The target was a histidine phosphatase family protein from Amycolatopsis.

Target sequence: MSCDVVLIRHAESVPPSPGKPDDPERPLTAAGVAAAELLAHELAAMNPTAVVSSPYRRAVATVEPAARKAGLEVMTRWELREWDSGLEPTPDYAGHYERSWADPDFARPGAESLRQLTARAMAAVDRLAAEHDGGVVLVGSHGTFVSRLLAGVRPGIGWPFSRDMPMPAVHRLRWPHENYPAPKAARSDRS

Starting binder: MKVIKASEEVAKRLVRQVREELGEEAYLFETDDGEAYVYFRGDPDDLDIDPDDDLEVYDVKGWY

Co-folded model of the target and the binder:
């Protein structure tokens, strides 16, 4: 009872506008479009059974070439969207992010803590894996979403990992993860 | 990308230089205080920067 979940950080996007609310419709840069087209070969070679993405334009655009090559539609799920940090865009965001990683319960008013993001990401992937049992699901998302999901299931995932994640990036997992709590009924062996 | 924060006048000149002289991507974001941010692909050392201009330079590996 498992699924391969292929987590994808979107390719390079147009930067967020400093001092304004971030725009979920920011497109990929020209370099980002080229990277998404190259990535499609690797992703299609995994023989995906589904392509699911954050609804944000940059995430959809990153996985759309792979979906087309595999003969699949891109399905969107709101739960796959980026961390709602409450931080207004700024080029020096890294210090704010580092402090949030050091205190995962901190949340700006009306926004998410990183602990809440981890919970959202784990629940979203649990649902996708249940819907696609035995499959290979491409999951288009964002840097902090992917980093927090990985931090929830692997040791040693912290701010430096998230800071240094390339655009795009690919992380393939078996789901449910071995450290994920087993269902109450029974544990089963797997290879 | 690199990011330069400068006055609007300086930022507009630098954006033009990146696009026209270096042939690279650049993005200009103006703020209400007469300042602007230039995100660009390239080396700041290749730009014609007046040493008397008051500007800040950032190295940004990525964004959300």

All structures and binding outcomes here were computed; none was measured.

Scored E25Q+Y39E. Predicted verdict: a large loss. Binder Y39, on strand 3, had rested against target P15 and P18, while loop residue E25 hydrogen-bonded to the backbone of target A31. The variant could not be placed reliably. A carboxylate may suit those prolines poorly, though neither replacement was tested alone.

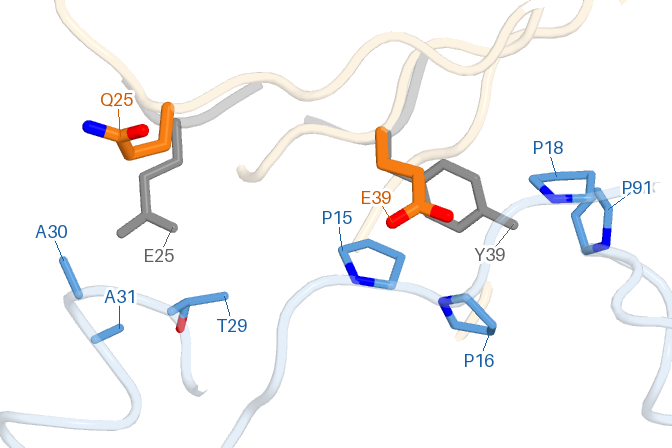
E25Q+Y39E overlaid on the earlier pose near target P15, P18 and A31, with old side chains gray, new ones orange and target residues blue. The close-ups each come from a single predicted structure, whose polar contacts are dashed; the text follows the consensus of the predictions, so the two can differ.

Binding-wise, the E25S+Y64F design was predicted to be impaired. S25 made no lasting contact. At the binder's C-terminus, F64 kept target P16, Y93 and Y97 but left D22 and E82. Either the missing hydroxyl or the lost bond to target A31 could have mattered.

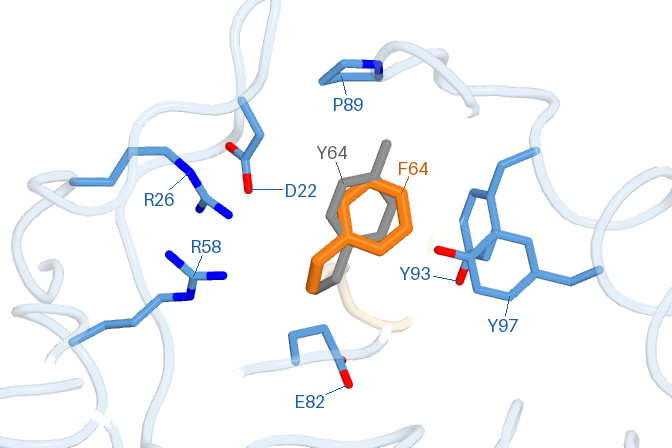
Y64F among target D22, E82, Y93 and Y97.

Predicted affinity annotation (Y27N+Y64L): about level with the working design, so not retained. N27, on strand 2, gave up target V14, P15 and T29, and L64 left the target's tyrosines. New backbone hydrogen bonds, from L64 to target H10 and R58 and from binder K61 to target R9, may have compensated.

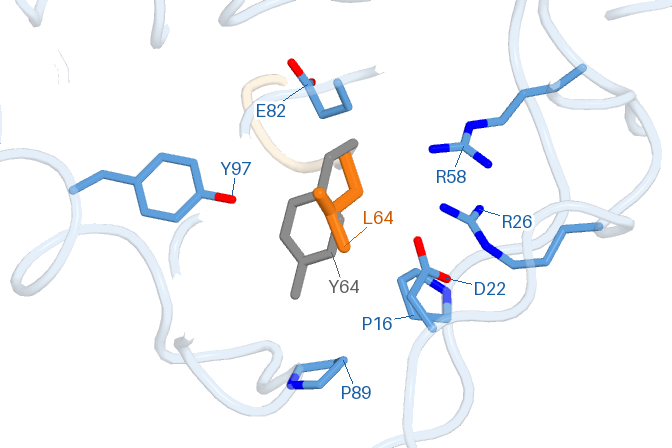
Y64L near target P16, D22 and R58.

Scored F29M+Y37T. Computed verdict: a loss. Binder F29 had covered target P15, S17 and P18, and Y37 on the next strand had spanned target P18 and P91. No dependable pose emerged. Aromatic faces stack well on proline rings, which methionine and threonine probably could not reproduce.

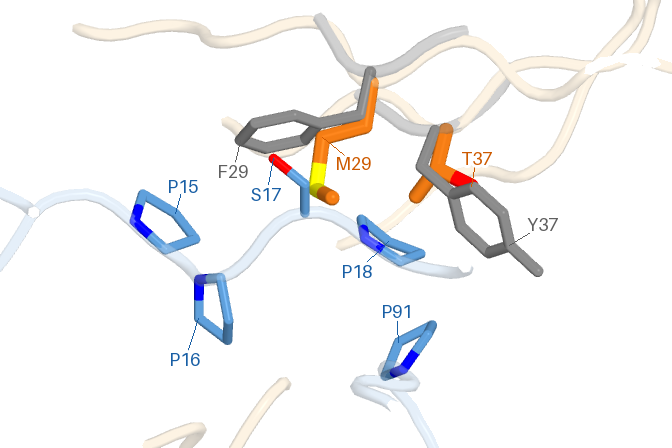
F29M+Y37T overlaid on the earlier pose beside target P15, S17, P18 and P91.

In modelled binding, the M1E+Y37I design was severely impaired. Binder M1 had only grazed target E12, P15 and T29. The binding arrangement was uncertain, but an acid near target E12 and the removal of the ring between target P18 and P91 were both plausible costs.

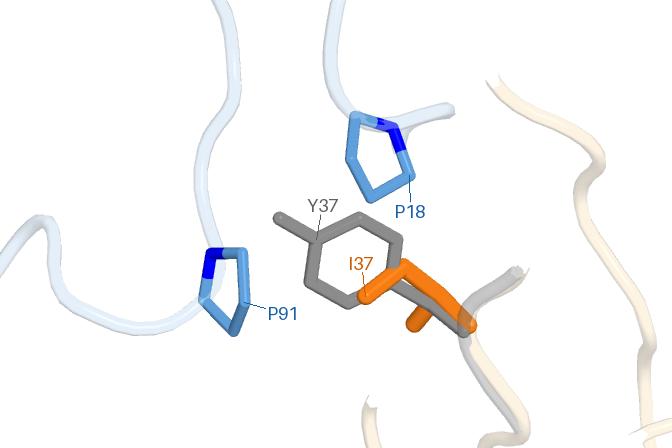
Y37I overlaid on the earlier pose at target P18 and P91.

Predicted affinity annotation (E25D+Y64F): a decline from the working design. D25 kept the charge but shortened the side chain that had reached target A31, and F64 again lacked the hydroxyl. With no trustworthy placement, contacts could not explain the result.

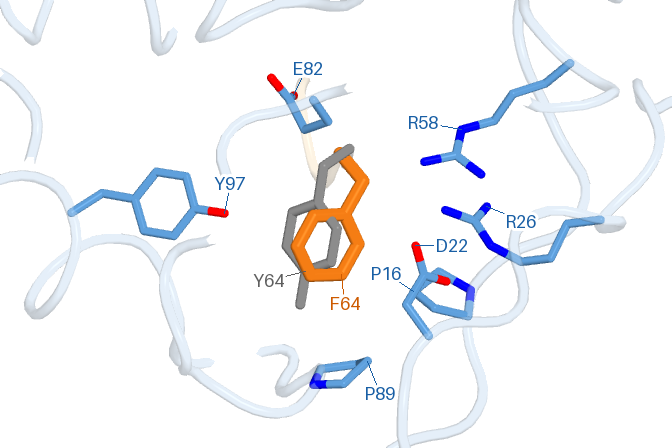
Y64F with target P16, D22, R26 and Y97.

Scored E25Q+Y37E. Modelled verdict: a heavy loss. Q25 removed a negative charge near target E12, in principle a relief, while E37 put a charge where a ring had met target P18 and P91. The complex was unresolved; the lost proline packing may have outweighed any benefit.

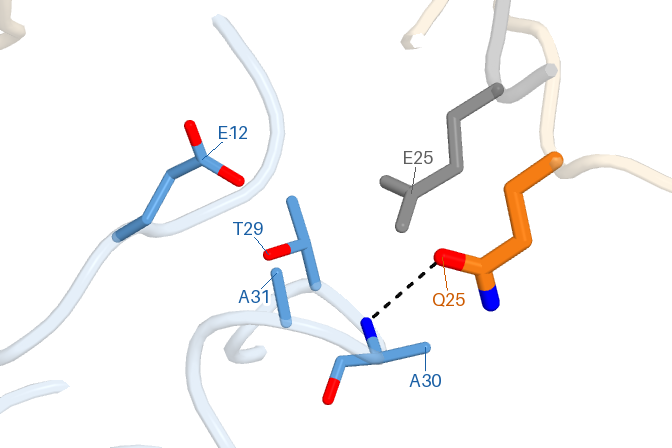
E25Q near target E12, T29, A30 and A31.

Binding-wise, the Y27W+Y39F design was predicted to be improved, and it became the working design. W27 held target V14, P15 and T29, and F39 held target P15 and P18, as the tyrosines had. Binder M1 settled against target E12 and P15, and binder E25 bonded to the backbone of target A30, although binder W63 lost hydrogen bonds to target R9 and the S13 backbone. A broader ring and a less polar one perhaps fitted this largely nonpolar patch better.

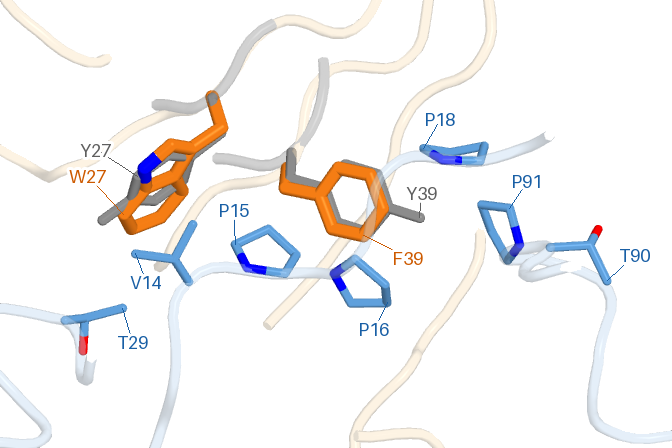
Y27W+Y39F against target V14, P15, P18 and T29.

Computed affinity annotation (E30K+Y64I): a large improvement over the working design, and both replacements were carried forward. Binder position 30, on strand 2, had no stable target contact before or after. Y64 had by now shifted onto target S13, P15, P16 and M167; I64 kept the prolines and a backbone hydrogen bond to target H10. Binder F39 also reached target P91. These modest changes did not explain so large a gain.

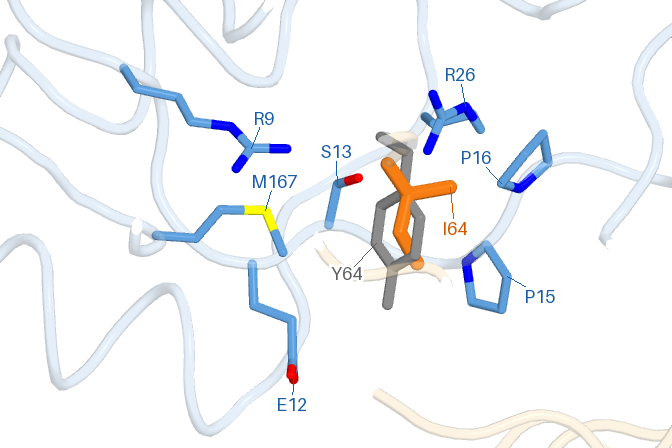
Y64I near target S13, P15, P16 and M167.

Scored Y37L+R41I. Predicted verdict: a loss. L37 still touched target P18 and P91, but binder F39 slipped off the latter. Loop residue I41 lay against target E12 without arginine's salt bridge, and leaving that acid unpaired was a likely cost.

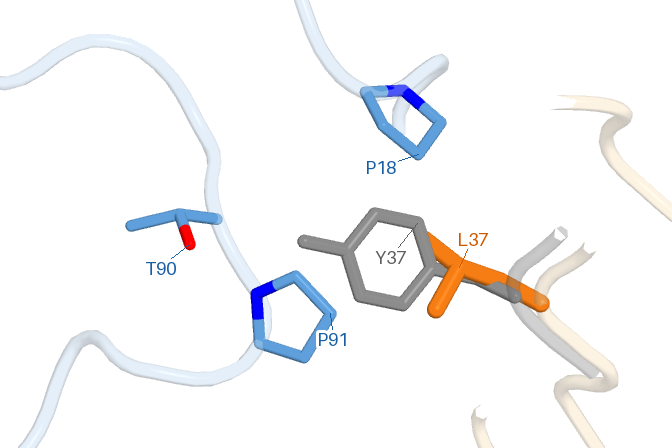
Y37L beside target P18, T90 and P91.

In computed binding, the Y58R+D59K design was strongly impaired. R58 traded the tyrosine's packing against target P91 and D92 for a salt bridge to D92, while K59 found no steady partner. In the same loop, binder V60 left target P91 and binder G62 lost its backbone bond to target R163. The ion pair apparently could not make up for the loosened loop.

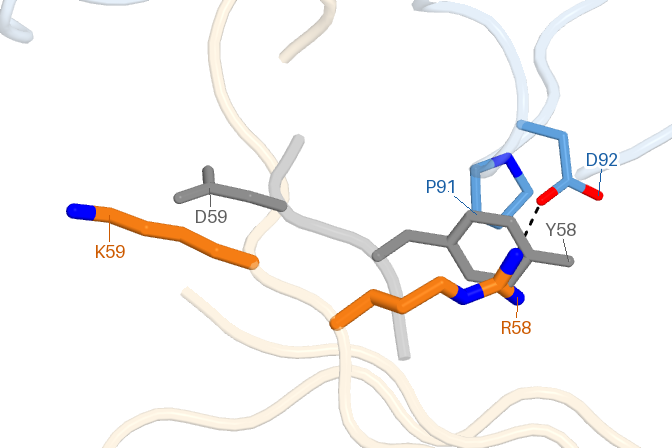
Y58R+D59K at target P91 and D92.

Predicted affinity annotation (F39V+D59I): a steep decline from the working design. V39 reached only target P15, where phenylalanine had also spanned P18 and P91, and I59 stayed unengaged. Binder K61 gained a salt bridge to target D164, but the uncovered prolines probably mattered more.

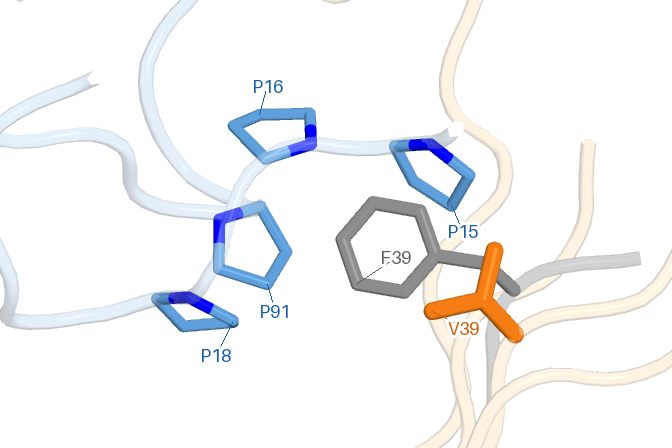
F39V among target P15, P16, P18 and P91.

Scored F29R+Y37E. Computed verdict: a large loss. Charged side chains replaced the rings that had covered target P15, S17, P18 and P91, and no credible pose remained. This stretch presumably offered little to repay the cost of burying charges.

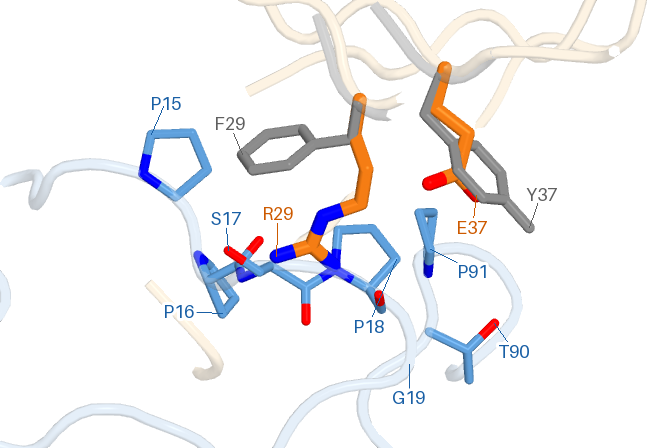
F29R+Y37E overlaid on the earlier pose near target P15, S17, P18 and P91.

Binding-wise, the Y37H+G62V design was predicted to be badly impaired. Binder G62 had hydrogen-bonded through its backbone to target Y93 and R163. Valine may have crowded that loop, and H37 offered the target prolines a smaller, more polar ring, but the pose was too uncertain to tell.

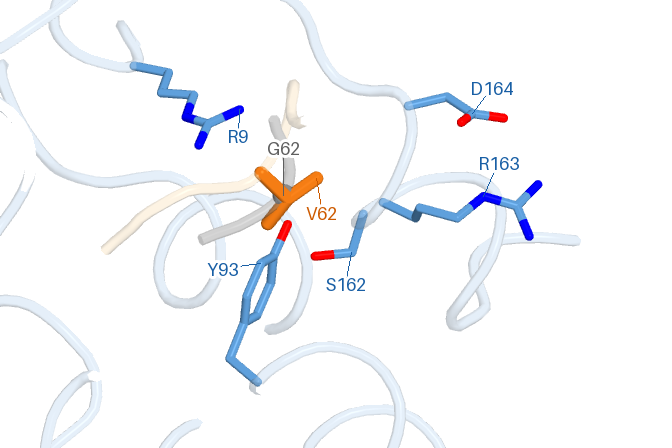
G62V near target R9, Y93 and R163.

Modelled affinity annotation (Y37F+K61R): no real departure from the working design, which stayed in place. F37 preserved the contacts with target P18 and P91, suggesting that the hydroxyl was dispensable. R61 kept its backbone bond to target R9 and added contact with target M165 and a bond to the D164 backbone, without net benefit.

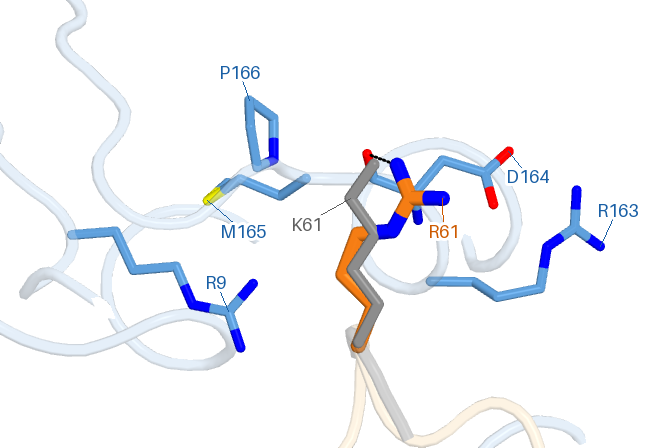
K61R beside target R9, D164 and M165.

Scored E25R+K61E. Predicted verdict: a large loss. These charge reversals left no reliable pose. Binder K61 had lain against target D164, so glutamate there was probably repelled. R25 might have suited target E12, but any such advantage did not show.

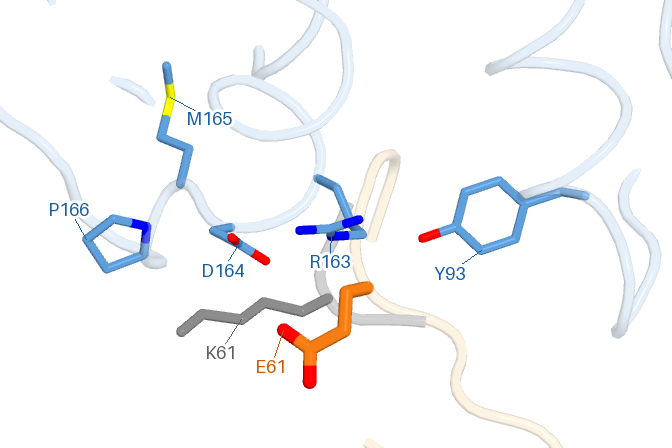
K61E near target R163, D164 and M165.

In predicted binding, the Y58W+K61H design was improved, and both replacements were kept. W58 lay on target P91 and hydrogen-bonded to its backbone. H61 retained target R9 and D164, reached P166 and M167, and bonded to the M165 backbone. Binder G62 lost its bond to target R163, and binder I64 exchanged target P16 for M167. Rings able both to pack and to donate a hydrogen bond seemed to suit this loop.

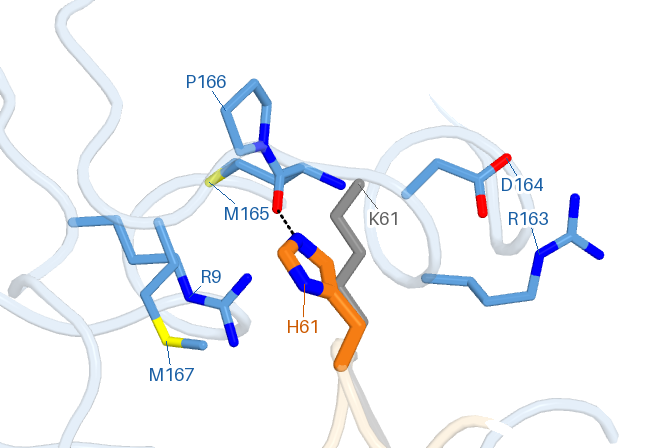
K61H with target R9, D164, M165, P166 and M167.

That design was the best overall, carrying Y27W+E30K+Y39F+Y58W+K61H+Y64I. It was predicted to bind far better than the start, with a confidently modelled interface.

Final binder: MKVIKASEEVAKRLVRQVREELGEEAWLFKTDDGEAYVFFRGDPDDLDIDPDDDLEVWDVHGWI

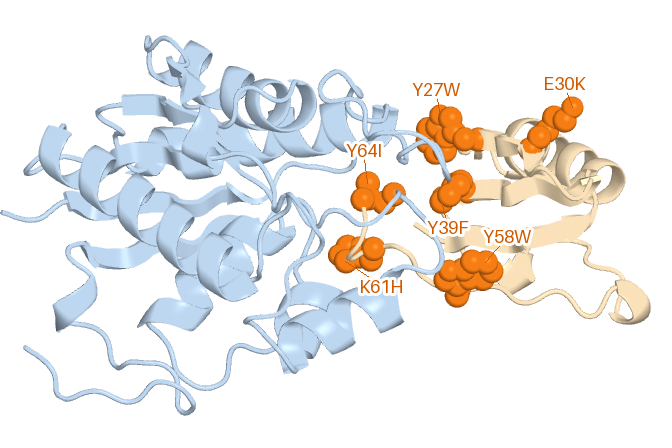
The final complex, with the target pale blue, the binder pale orange and side chains that differ from the start as orange spheres.

The predictions favored aromatic cover for target P15, P18 and P91, supplied by binder W27, F29, Y37 and F39, with phenylalanine apparently tolerated at 37. In the binder's C-terminal loop, they favored W58 on target P91, H61 along target D164 to M167, and a compact, nonpolar I64. Binder G62 supplied a backbone bond to target Y93, and binder W63, never replaced, lay against target P16 and P89 to P91. Elsewhere, the best design kept binder R41 paired with target E12 and binder E25 bonded to the backbone of target A30; the role of binder K30 remained unexplained.

The predictions disfavored designs with small, aliphatic or charged side chains at binder positions 29, 37 and 39, as well as those with isoleucine at 41, arginine at 58, an acid at 61 or valine at 62. New salt bridges did not rescue designs that lost ring packing. Because every replacement came paired with another, these preferences at single positions remained inferences.